The target is a DUF1801 domain-containing protein from Bacteroidota.

Target sequence: MKKVYSIEEYIEINSHFSDALTTLRSLINSTELEETIKWSMPTYCLNGKNVLGLGAFKNHCCIWFHQGVF

Starting antibody Fv, numbered sequentially along each chain: VH: EVQLVESGGGVVQPGRSLRLSCAASGFTFSNYGMHWVRQAPGKGLEWVAVIWVNSIQKYYADSVKGRFTISRDNSKSTLYLQMNNLRAEDTAVYYCARRVGTADEFPFPFSGGLEYWGQGTLVTVSS VL: QSVLTQPPSVSAAPGQKVTISCSGSSSNIGDYDVSWYQQLPGTAPKLLIYDNNKRPSGIPDRFSGSKSGTSATLGITGLQTGDEADYYCGTFDDELFAKVFGGGTKLTVL

Predicted complex (target, then binder):
């Protein structure tokens, strides 16, 4: 994994999905979730626990939900 | 101590189905993504599937897509692999494996190495 | 054929150093972290290295890992006869959207 320290940096190095990542970030930031970086990936937390993560790959832009979000 | 114990292997005819189980103990099962990896006799390792902590997000190797279903029961600390329409090339020892770290430490289903492995269960598909 | 290429075998004498290579591409080793596994005869694989160069608890520091470009290397120093095993590299491949393993390297300690 390329090391990144900010979500802006993550979007920059994954420019092929920058519009999707920016849109998802905006939607998530309308919630109470706290934005952070874990393992060089955008991660969103509530009360110190991961709720969801974002990832951009060669052909995919994905969200992973941790426990209890559905 | 972390333990993973696979069961449900056996000899089956091509086209039949088999369900594998992996009983987990010694850790909080629901905090970890879980994997199946197989190894044909005398061959190398082949990753089969992963299931995320939410029990919904699942990913498969192309060789098993549409035929295999990974699942988990967090209340029983058990991982499953339903194998349908079995073929001779599915003959292998099947391992369940737990990755390094919890989903809070490694938020990506494919991240981390596979730290703990069971002893495996043999599936033989032959006429 | 694995997308990760390892030499089929390597050998060295007790006490010596050996390296095992793993060659991939930008879709796997180039962008994603590498793990290494030891498989002793008749046993399940054991994690030696994760995140390119980190050792899980209980793995001695004579096992080391590194990555450069699209290649990774496992280093083993102070070879012991108990190190005779098959060694596999593994990583994520974002074209296949899957974990992948190398074909394995048989280490013989002569």
């Amino acid at each position: 994994m390329k090391k990144v320290y900010s979500i802006e940096e993550y979007i920059e190095i994954n420019s092929h999905f920058s519009d999707a990542l920016t849109t998802l970030r905006s939607l998530i930031n309308s919630t109470e979730l706290e934005e952070t970086i874990k393992w060089s990936m955008p991660t969103y937390c509530l009360n110190g626990k991961n709720v969801l993560g974002l990832g951009a790959f060669k052909n995919h832009c994905c969200i992973w939900f941790h426990q209890g979000v559905f | 101590e972390v333990q993973l114990v696979e069961s449900g292997g056996g000899v089956v005819q091509p086209g039949r189905s088999l369900r594998l189980s992996c009983a987990a103990s010694g850790f909080t099962f629901s905090n970890y993504g879980m994997h199946w990896v197989r190894q044909a006799p005398g061959k190398g390792l082949e990753w089969v599937a992963v299931i995320w902590v939410n029990s919904i997000q699942k990913y498969y190797a192309d060789s098993v897509k549409g035929r295999f279903t990974i699942s988990r029961d967090n209340s029983k600390s058990t991982l499953y692999l339903q194998m349908n329409n079995l073929r001779a090339e599915d003959t292998a020892v099947y391992y369940c494996a737990r990755r390094v770290g919890t989903a809070d430490e490694f938020p990506f289903p494919f991240s981390g190495g596979l730290e703990y492995w069971g002893q495996g269960t043999l599936v033989t598909v032959s006429s | 054929q694995s997308v990760l290429t390892q030499p089929p075998s390597v050998s060295a004498a007790p006490g010596q150093k050996v390296t095992i290579s793993c060659s991939g591409s930008s879709s796997n080793i180039g962008d994603y972290d590498v793990s290494w596994y030891q498989q002793l005869p008749g046993t399940a694989p054991k994690l030696l290295i994760y995140d390119n160069n980190k050792r899980p608890s209980g793995i001695p520091d004579r096992f080391s890992g590194s990555k450069s470009g699209t290649s990774a290397t496992l280093g083993i120093t102070g070879l012991q006869t108990g190190d005779e095993a098959d060694y596999y590299c593994g990583t994520f491949d974002d074209e296949l959207f899957a974990k992948v393993f190398g074909g394995g390297t048989k280490l013989t300690v002569l």

Nothing here is measured in a lab: the structures are computed, and every effect is judged from the predicted interface.

The first mutant changes heavy-chain glutamine 57 to aspartate. In CDR-H2, Gln57 hydrogen-bonds to the backbone of target Ile63 and Phe65 and packs against target Trp64. The mutant scores below the parent sequence. Asp57 only grazes the target, probably because it is too short and lacks the amide hydrogens that glutamine can offer to a strand's backbone.

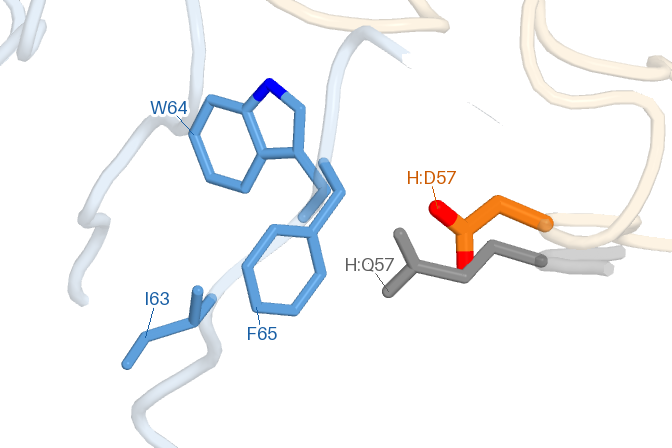
Heavy-chain glutamine 57 to aspartate beside target Ile63, Trp64 and Phe65, with the old side chain gray, the new one orange and target residues blue. Here and below, any dashes link polar atoms that lie close in one sampled model; some don't hold up in repeat predictions, and the text doesn't count them.

Heavy-chain phenylalanine 106 to tyrosine alters a CDR-H3 ring resting on target Trp39. The mutation is predicted to be harmless, with no gain, and is not kept. Tyr106 packs the same way, so the added hydroxyl appears to matter little.

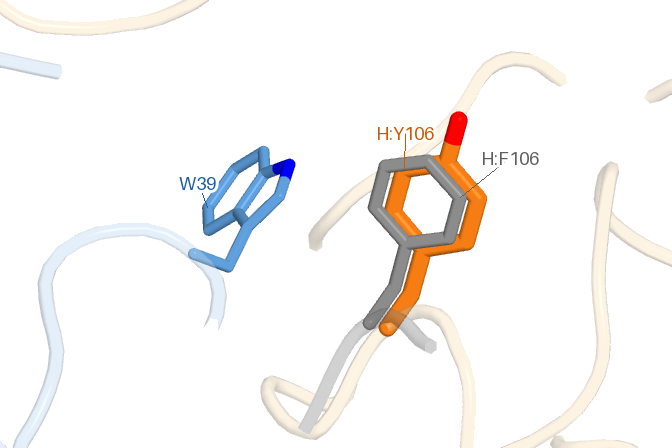
Heavy-chain phenylalanine 106 to tyrosine, with target Trp39.

Light-chain tyrosine 32 to phenylalanine is paired with light-chain phenylalanine 97 to isoleucine. Both original rings contact target Phe57, with Tyr32 also reaching target Met1 and Phe97 target His60. Together the mutations are predicted to be harmful. No reliable pose emerges; the loss of flat aromatic packing at 97 is a plausible cause, but the missing hydroxyl at 32 cannot be excluded.

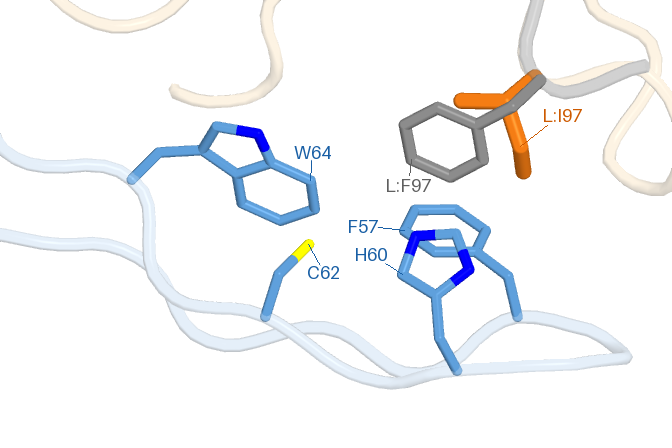
Light-chain phenylalanine 97 to isoleucine, with target Phe57, His60, Cys62 and Trp64.

Heavy-chain proline 107 to tyrosine replaces a CDR-H3 residue lying against target Lys38 and Trp39. This mutant scores about level with the parent sequence, which stays in place. Tyr107 packs on target Trp39 and Met41, while heavy-chain Ala103 and Asp104 lose hydrogen bonds to target Asn50. The gains and losses may cancel.

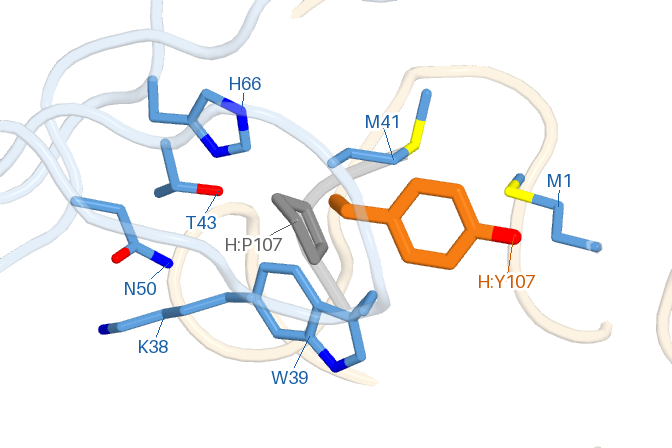
Heavy-chain proline 107 to tyrosine, with nearby target residues including Lys38, Trp39, Met41 and Asn50.

Next, heavy-chain serine 30 to valine comes with heavy-chain serine 111 to lysine. Ser30 brushes target Gln67, and Ser111 sits against target Trp39. The pair is predicted to be neutral and is set aside. Val30 finds no lasting contact and Lys111 hardly meets Trp39, suggesting that neither serine contributes much.

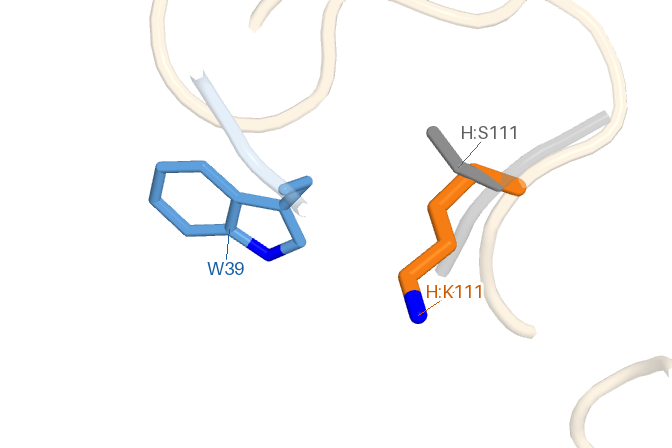
Heavy-chain serine 111 to lysine, with target Trp39.

Light-chain glutamate 95 to aspartate shortens a CDR-L3 side chain that packs against target Lys58 and forms a salt bridge with it. The mutation is predicted to stabilize the complex and enters the parent sequence. Asp95 keeps both interactions. Elsewhere, heavy-chain Val53 and Ala103 gain packing on target Gly68 and His66, while CDR-H2 loses some hydrogen bonds to target Phe65. The shorter bridge may seat the antibody differently, though the local contacts do not explain the gain.

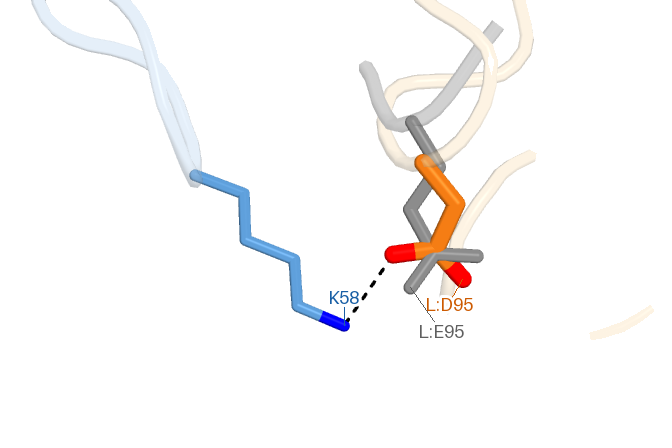
Light-chain glutamate 95 to aspartate, with target Lys58.

Heavy-chain glutamine 57 to valine is combined with light-chain aspartate 94 to glutamate. Gln57 now bonds to the backbone of target Ile63 and packs on Trp64 and Phe65; Asp94 packs on target Phe57 and Lys58 and bonds to the latter's backbone. The mutant scores far below the parent sequence. The pose shifts, leaving Val57 only its Trp64 contact and Glu94 only its packing on Lys58. Both positions lose hydrogen bonds to the target backbone, so either could be responsible.

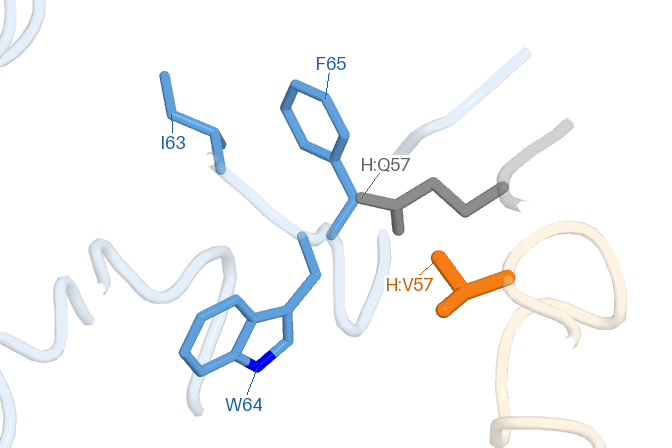
Heavy-chain glutamine 57 to valine, with target Ile63, Trp64 and Phe65.

Light-chain aspartate 94 to glutamate appears again, with heavy-chain tyrosine 59 to arginine. Asp94 lies against target Phe57 and Lys58, and Tyr59 against target Trp64. This combination is predicted to destabilize the complex. Glu94 keeps the backbone bond to Lys58 but leaves Phe57, and Arg59 leaves Trp64 to skim target Cys62. Lost packing on these target rings may explain the drop, although the two effects cannot be separated.

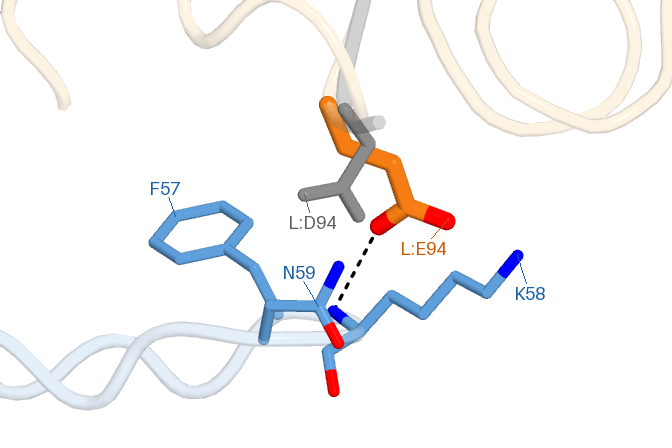
Light-chain aspartate 94 to glutamate, with target Phe57, Lys58 and Asn59.

Another mutant joins heavy-chain serine 30 to methionine with heavy-chain phenylalanine 108 to asparagine. Ser30 has no stable contact, whereas Phe108 packs on target Phe57 and Trp64. The pair is predicted to be helpful and becomes the parent sequence. Met30 reaches target Gly68, Val69 and Phe70, Asn108 stays against Trp64, and heavy-chain framework Asn74 gains a hydrogen bond to the Val69 backbone. Methionine's long, flexible nonpolar side chain could anchor the target's end where valine does not, but neither mutation is tested alone.

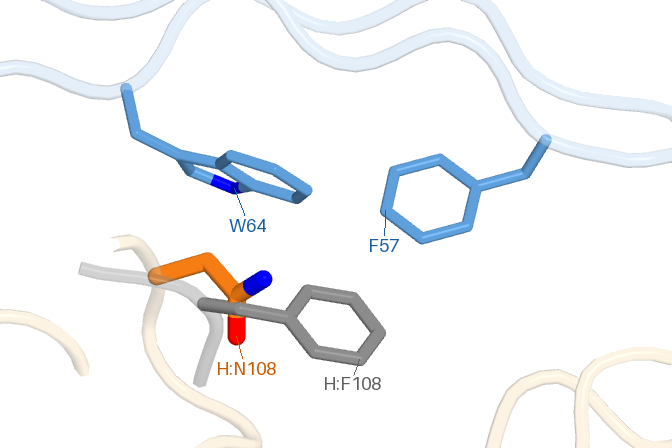
Heavy-chain phenylalanine 108 to asparagine, with target Phe57 and Trp64.

Light-chain aspartate 94 to phenylalanine puts a ring where the acid meets target Phe57 and bonds to the Lys58 backbone. It is predicted to be very harmful. The mutant has no dependable pose, perhaps because phenylalanine is bulkier and its side chain cannot form that hydrogen bond.

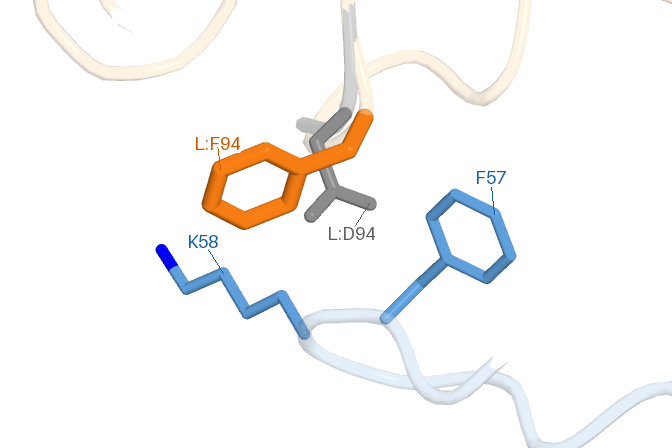
Light-chain aspartate 94 to phenylalanine, laid onto the parent sequence's pose, with target Phe57 and Lys58.

Heavy-chain proline 107 to threonine changes a residue now resting on target Trp39. The result scores far below the parent sequence, and its placement is uncertain. Since tyrosine is tolerated here in an earlier background, proline's rigidity is unlikely to be the whole explanation; a ring may simply cover Trp39 better than a small polar side chain.

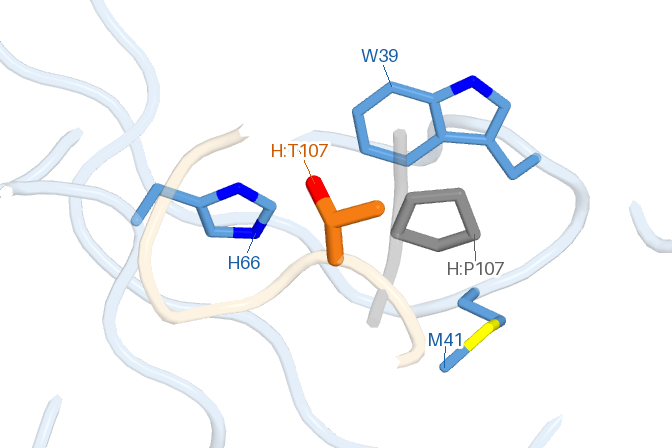
Heavy-chain proline 107 to threonine, laid onto the parent sequence's pose, with target Trp39, Met41 and His66.

In CDR-H2, heavy-chain serine 55 to glycine accompanies heavy-chain tyrosine 59 to phenylalanine. Ser55 makes no persistent contact, and Tyr59 currently hydrogen-bonds to target Trp64. The mutant scores above the parent sequence and replaces it. Phe59 packs against Trp64 and Gly55 stays off the target, while heavy-chain Met30 loses target Val69. Ring packing may serve Trp64 well enough without a hydroxyl, and glycine may ease the loop's turn; either could supply the gain.

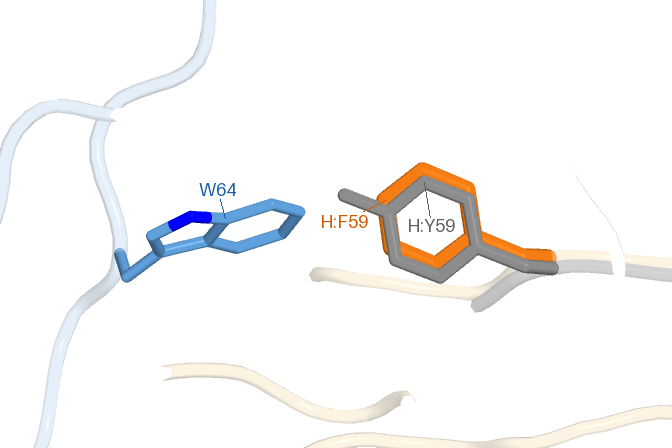
Heavy-chain tyrosine 59 to phenylalanine, with target Trp64.

Heavy-chain glutamate 105 to isoleucine is tried with light-chain phenylalanine 92 to leucine. Glu105 lies at the fringe of target Trp39, and Phe92 packs on target Phe57. The mutations are predicted to destabilize the complex severely. No trustworthy pose results. Removing a ring from beside Phe57 is one possible cause, and disturbing CDR-H3 is another.

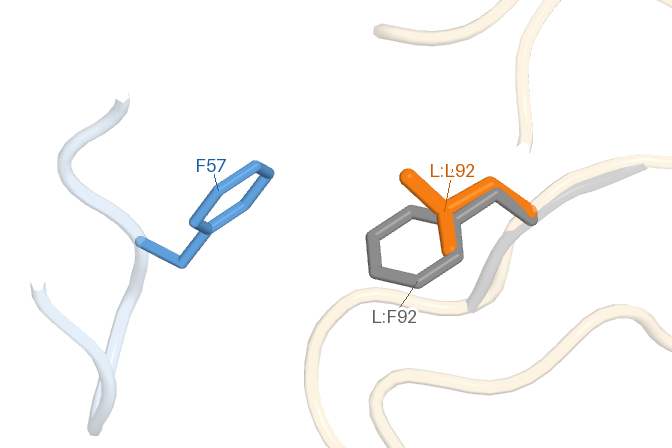
Light-chain phenylalanine 92 to leucine, laid onto the parent sequence's pose, with target Phe57.

Light-chain aspartate 94 to isoleucine revisits the residue that packs on target Phe57 and Lys58 and bonds to the Lys58 backbone. This change is predicted to be strongly harmful. Ile94 keeps the packing but not the hydrogen bond, and heavy-chain Met30, Asn74 and Ser75 lose contacts with target Val69 and Phe70. Taken with the phenylalanine and glutamate mutants, this suggests that the site needs a short polar side chain.

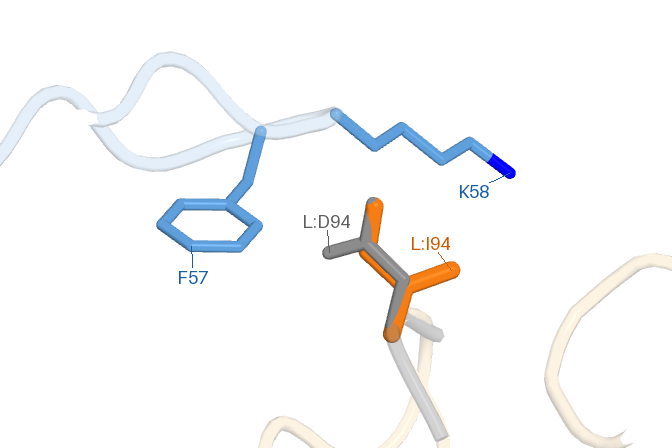
Light-chain aspartate 94 to isoleucine, with target Phe57 and Lys58.

Heavy-chain proline 107 to threonine returns alongside light-chain tyrosine 32 to phenylalanine. Pro107 now covers target Trp39 and Met41, while Tyr32 only skims target Phe57. The mutant scores far below the parent sequence. In a shifted pose, Phe32 packs on Phe57, Thr107 keeps Trp39 but loses Met41, and heavy-chain contacts with target Gly68 through Phe70 fall away. Threonine is the likelier cause, given its earlier result alone.

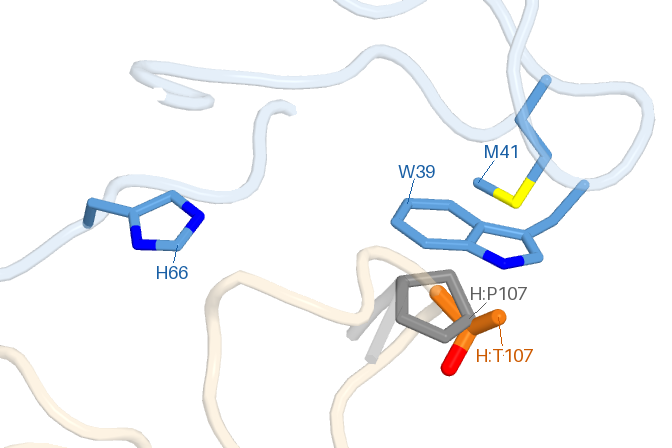
Heavy-chain proline 107 to threonine, with target Trp39, Met41 and His66.

Heavy-chain aspartate 104 to leucine is combined with heavy-chain proline 107 to tyrosine. Asp104 packs against and hydrogen-bonds with target Asn50, and Pro107 contacts target Trp39 and Met41. The pair is predicted to destabilize the complex greatly. Tyr107 preserves that packing, but Leu104 makes only glancing contacts, and heavy-chain Met30 and Asn74 again lose the target's end. Losing the polar link to Asn50 is the more likely cause, although tyrosine's earlier neutral result comes from a different background.

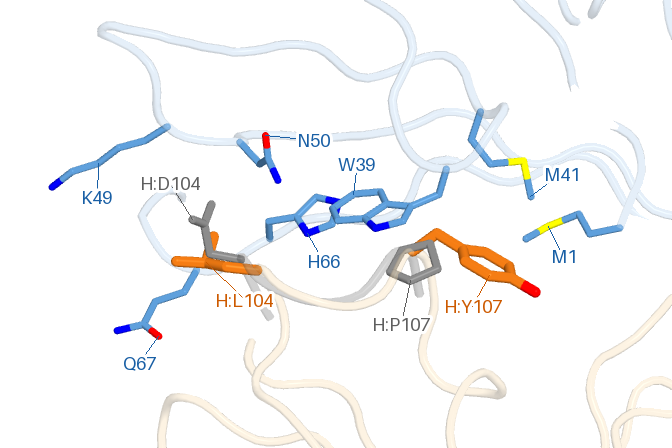
Heavy-chain aspartate 104 to leucine and proline 107 to tyrosine, with target residues including Trp39, Met41, Asn50 and His66.

The best design carries heavy-chain Met30, Gly55, Phe59 and Asn108 together with light-chain Asp95. It scores far above the starting antibody, and its interface is predicted with confidence.

Final sequence: VH: EVQLVESGGGVVQPGRSLRLSCAASGFTFMNYGMHWVRQAPGKGLEWVAVIWVNGIQKFYADSVKGRFTISRDNSKSTLYLQMNNLRAEDTAVYYCARRVGTADEFPNPFSGGLEYWGQGTLVTVSS VL: QSVLTQPPSVSAAPGQKVTISCSGSSSNIGDYDVSWYQQLPGTAPKLLIYDNNKRPSGIPDRFSGSKSGTSATLGITGLQTGDEADYYCGTFDDDLFAKVFGGGTKLTVL

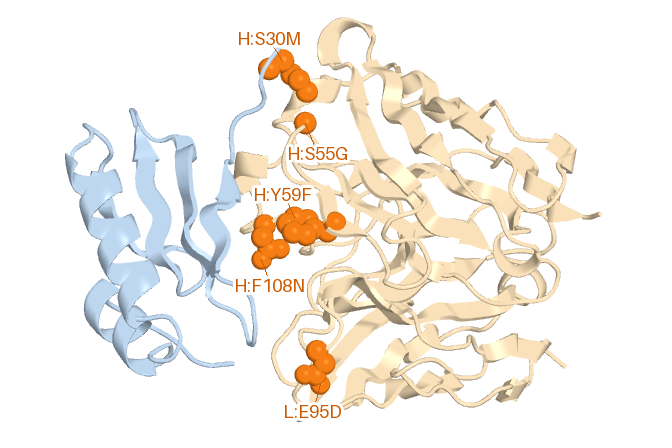
The whole final complex, with the target pale blue, the antibody pale orange and side chains that differ from the start as orange spheres.

The predictions favor a binder that hydrogen-bonds to this target's backbone and covers its exposed rings. Along the target strand from Ile63 to Phe65, heavy-chain Trp52 and Gln57 provide the backbone bonds, and position 57 appears to need a long side chain with an amide. Target Trp64 is covered by heavy-chain Phe59, Asn108 and Pro109, so an aromatic ring seems useful at 59 but is not required at 108. Heavy-chain Val53, Ala103 and Met30, helped by framework Asn74 and Ser75, extend the interface from target His66 to Phe70. In CDR-H3, the predictions favor polar Asp104 opposite target Asn50 and a ring at 107, preferably the existing proline, over target Trp39 and Met41. On the light chain, they favor short acids at 94 and 95 beside target Lys58, with aromatic Phe92 and Phe97 against target Phe57.

The clearest things to avoid are nonpolar residues at light-chain 94 and threonine or aspartate at heavy-chain 107 and 57, respectively. Valine at heavy-chain 57, arginine at 59 and leucine at 104 are also suspect, as are glutamate at light-chain 94 and aliphatic replacements at 92 and 97, though these are seen only in double mutants.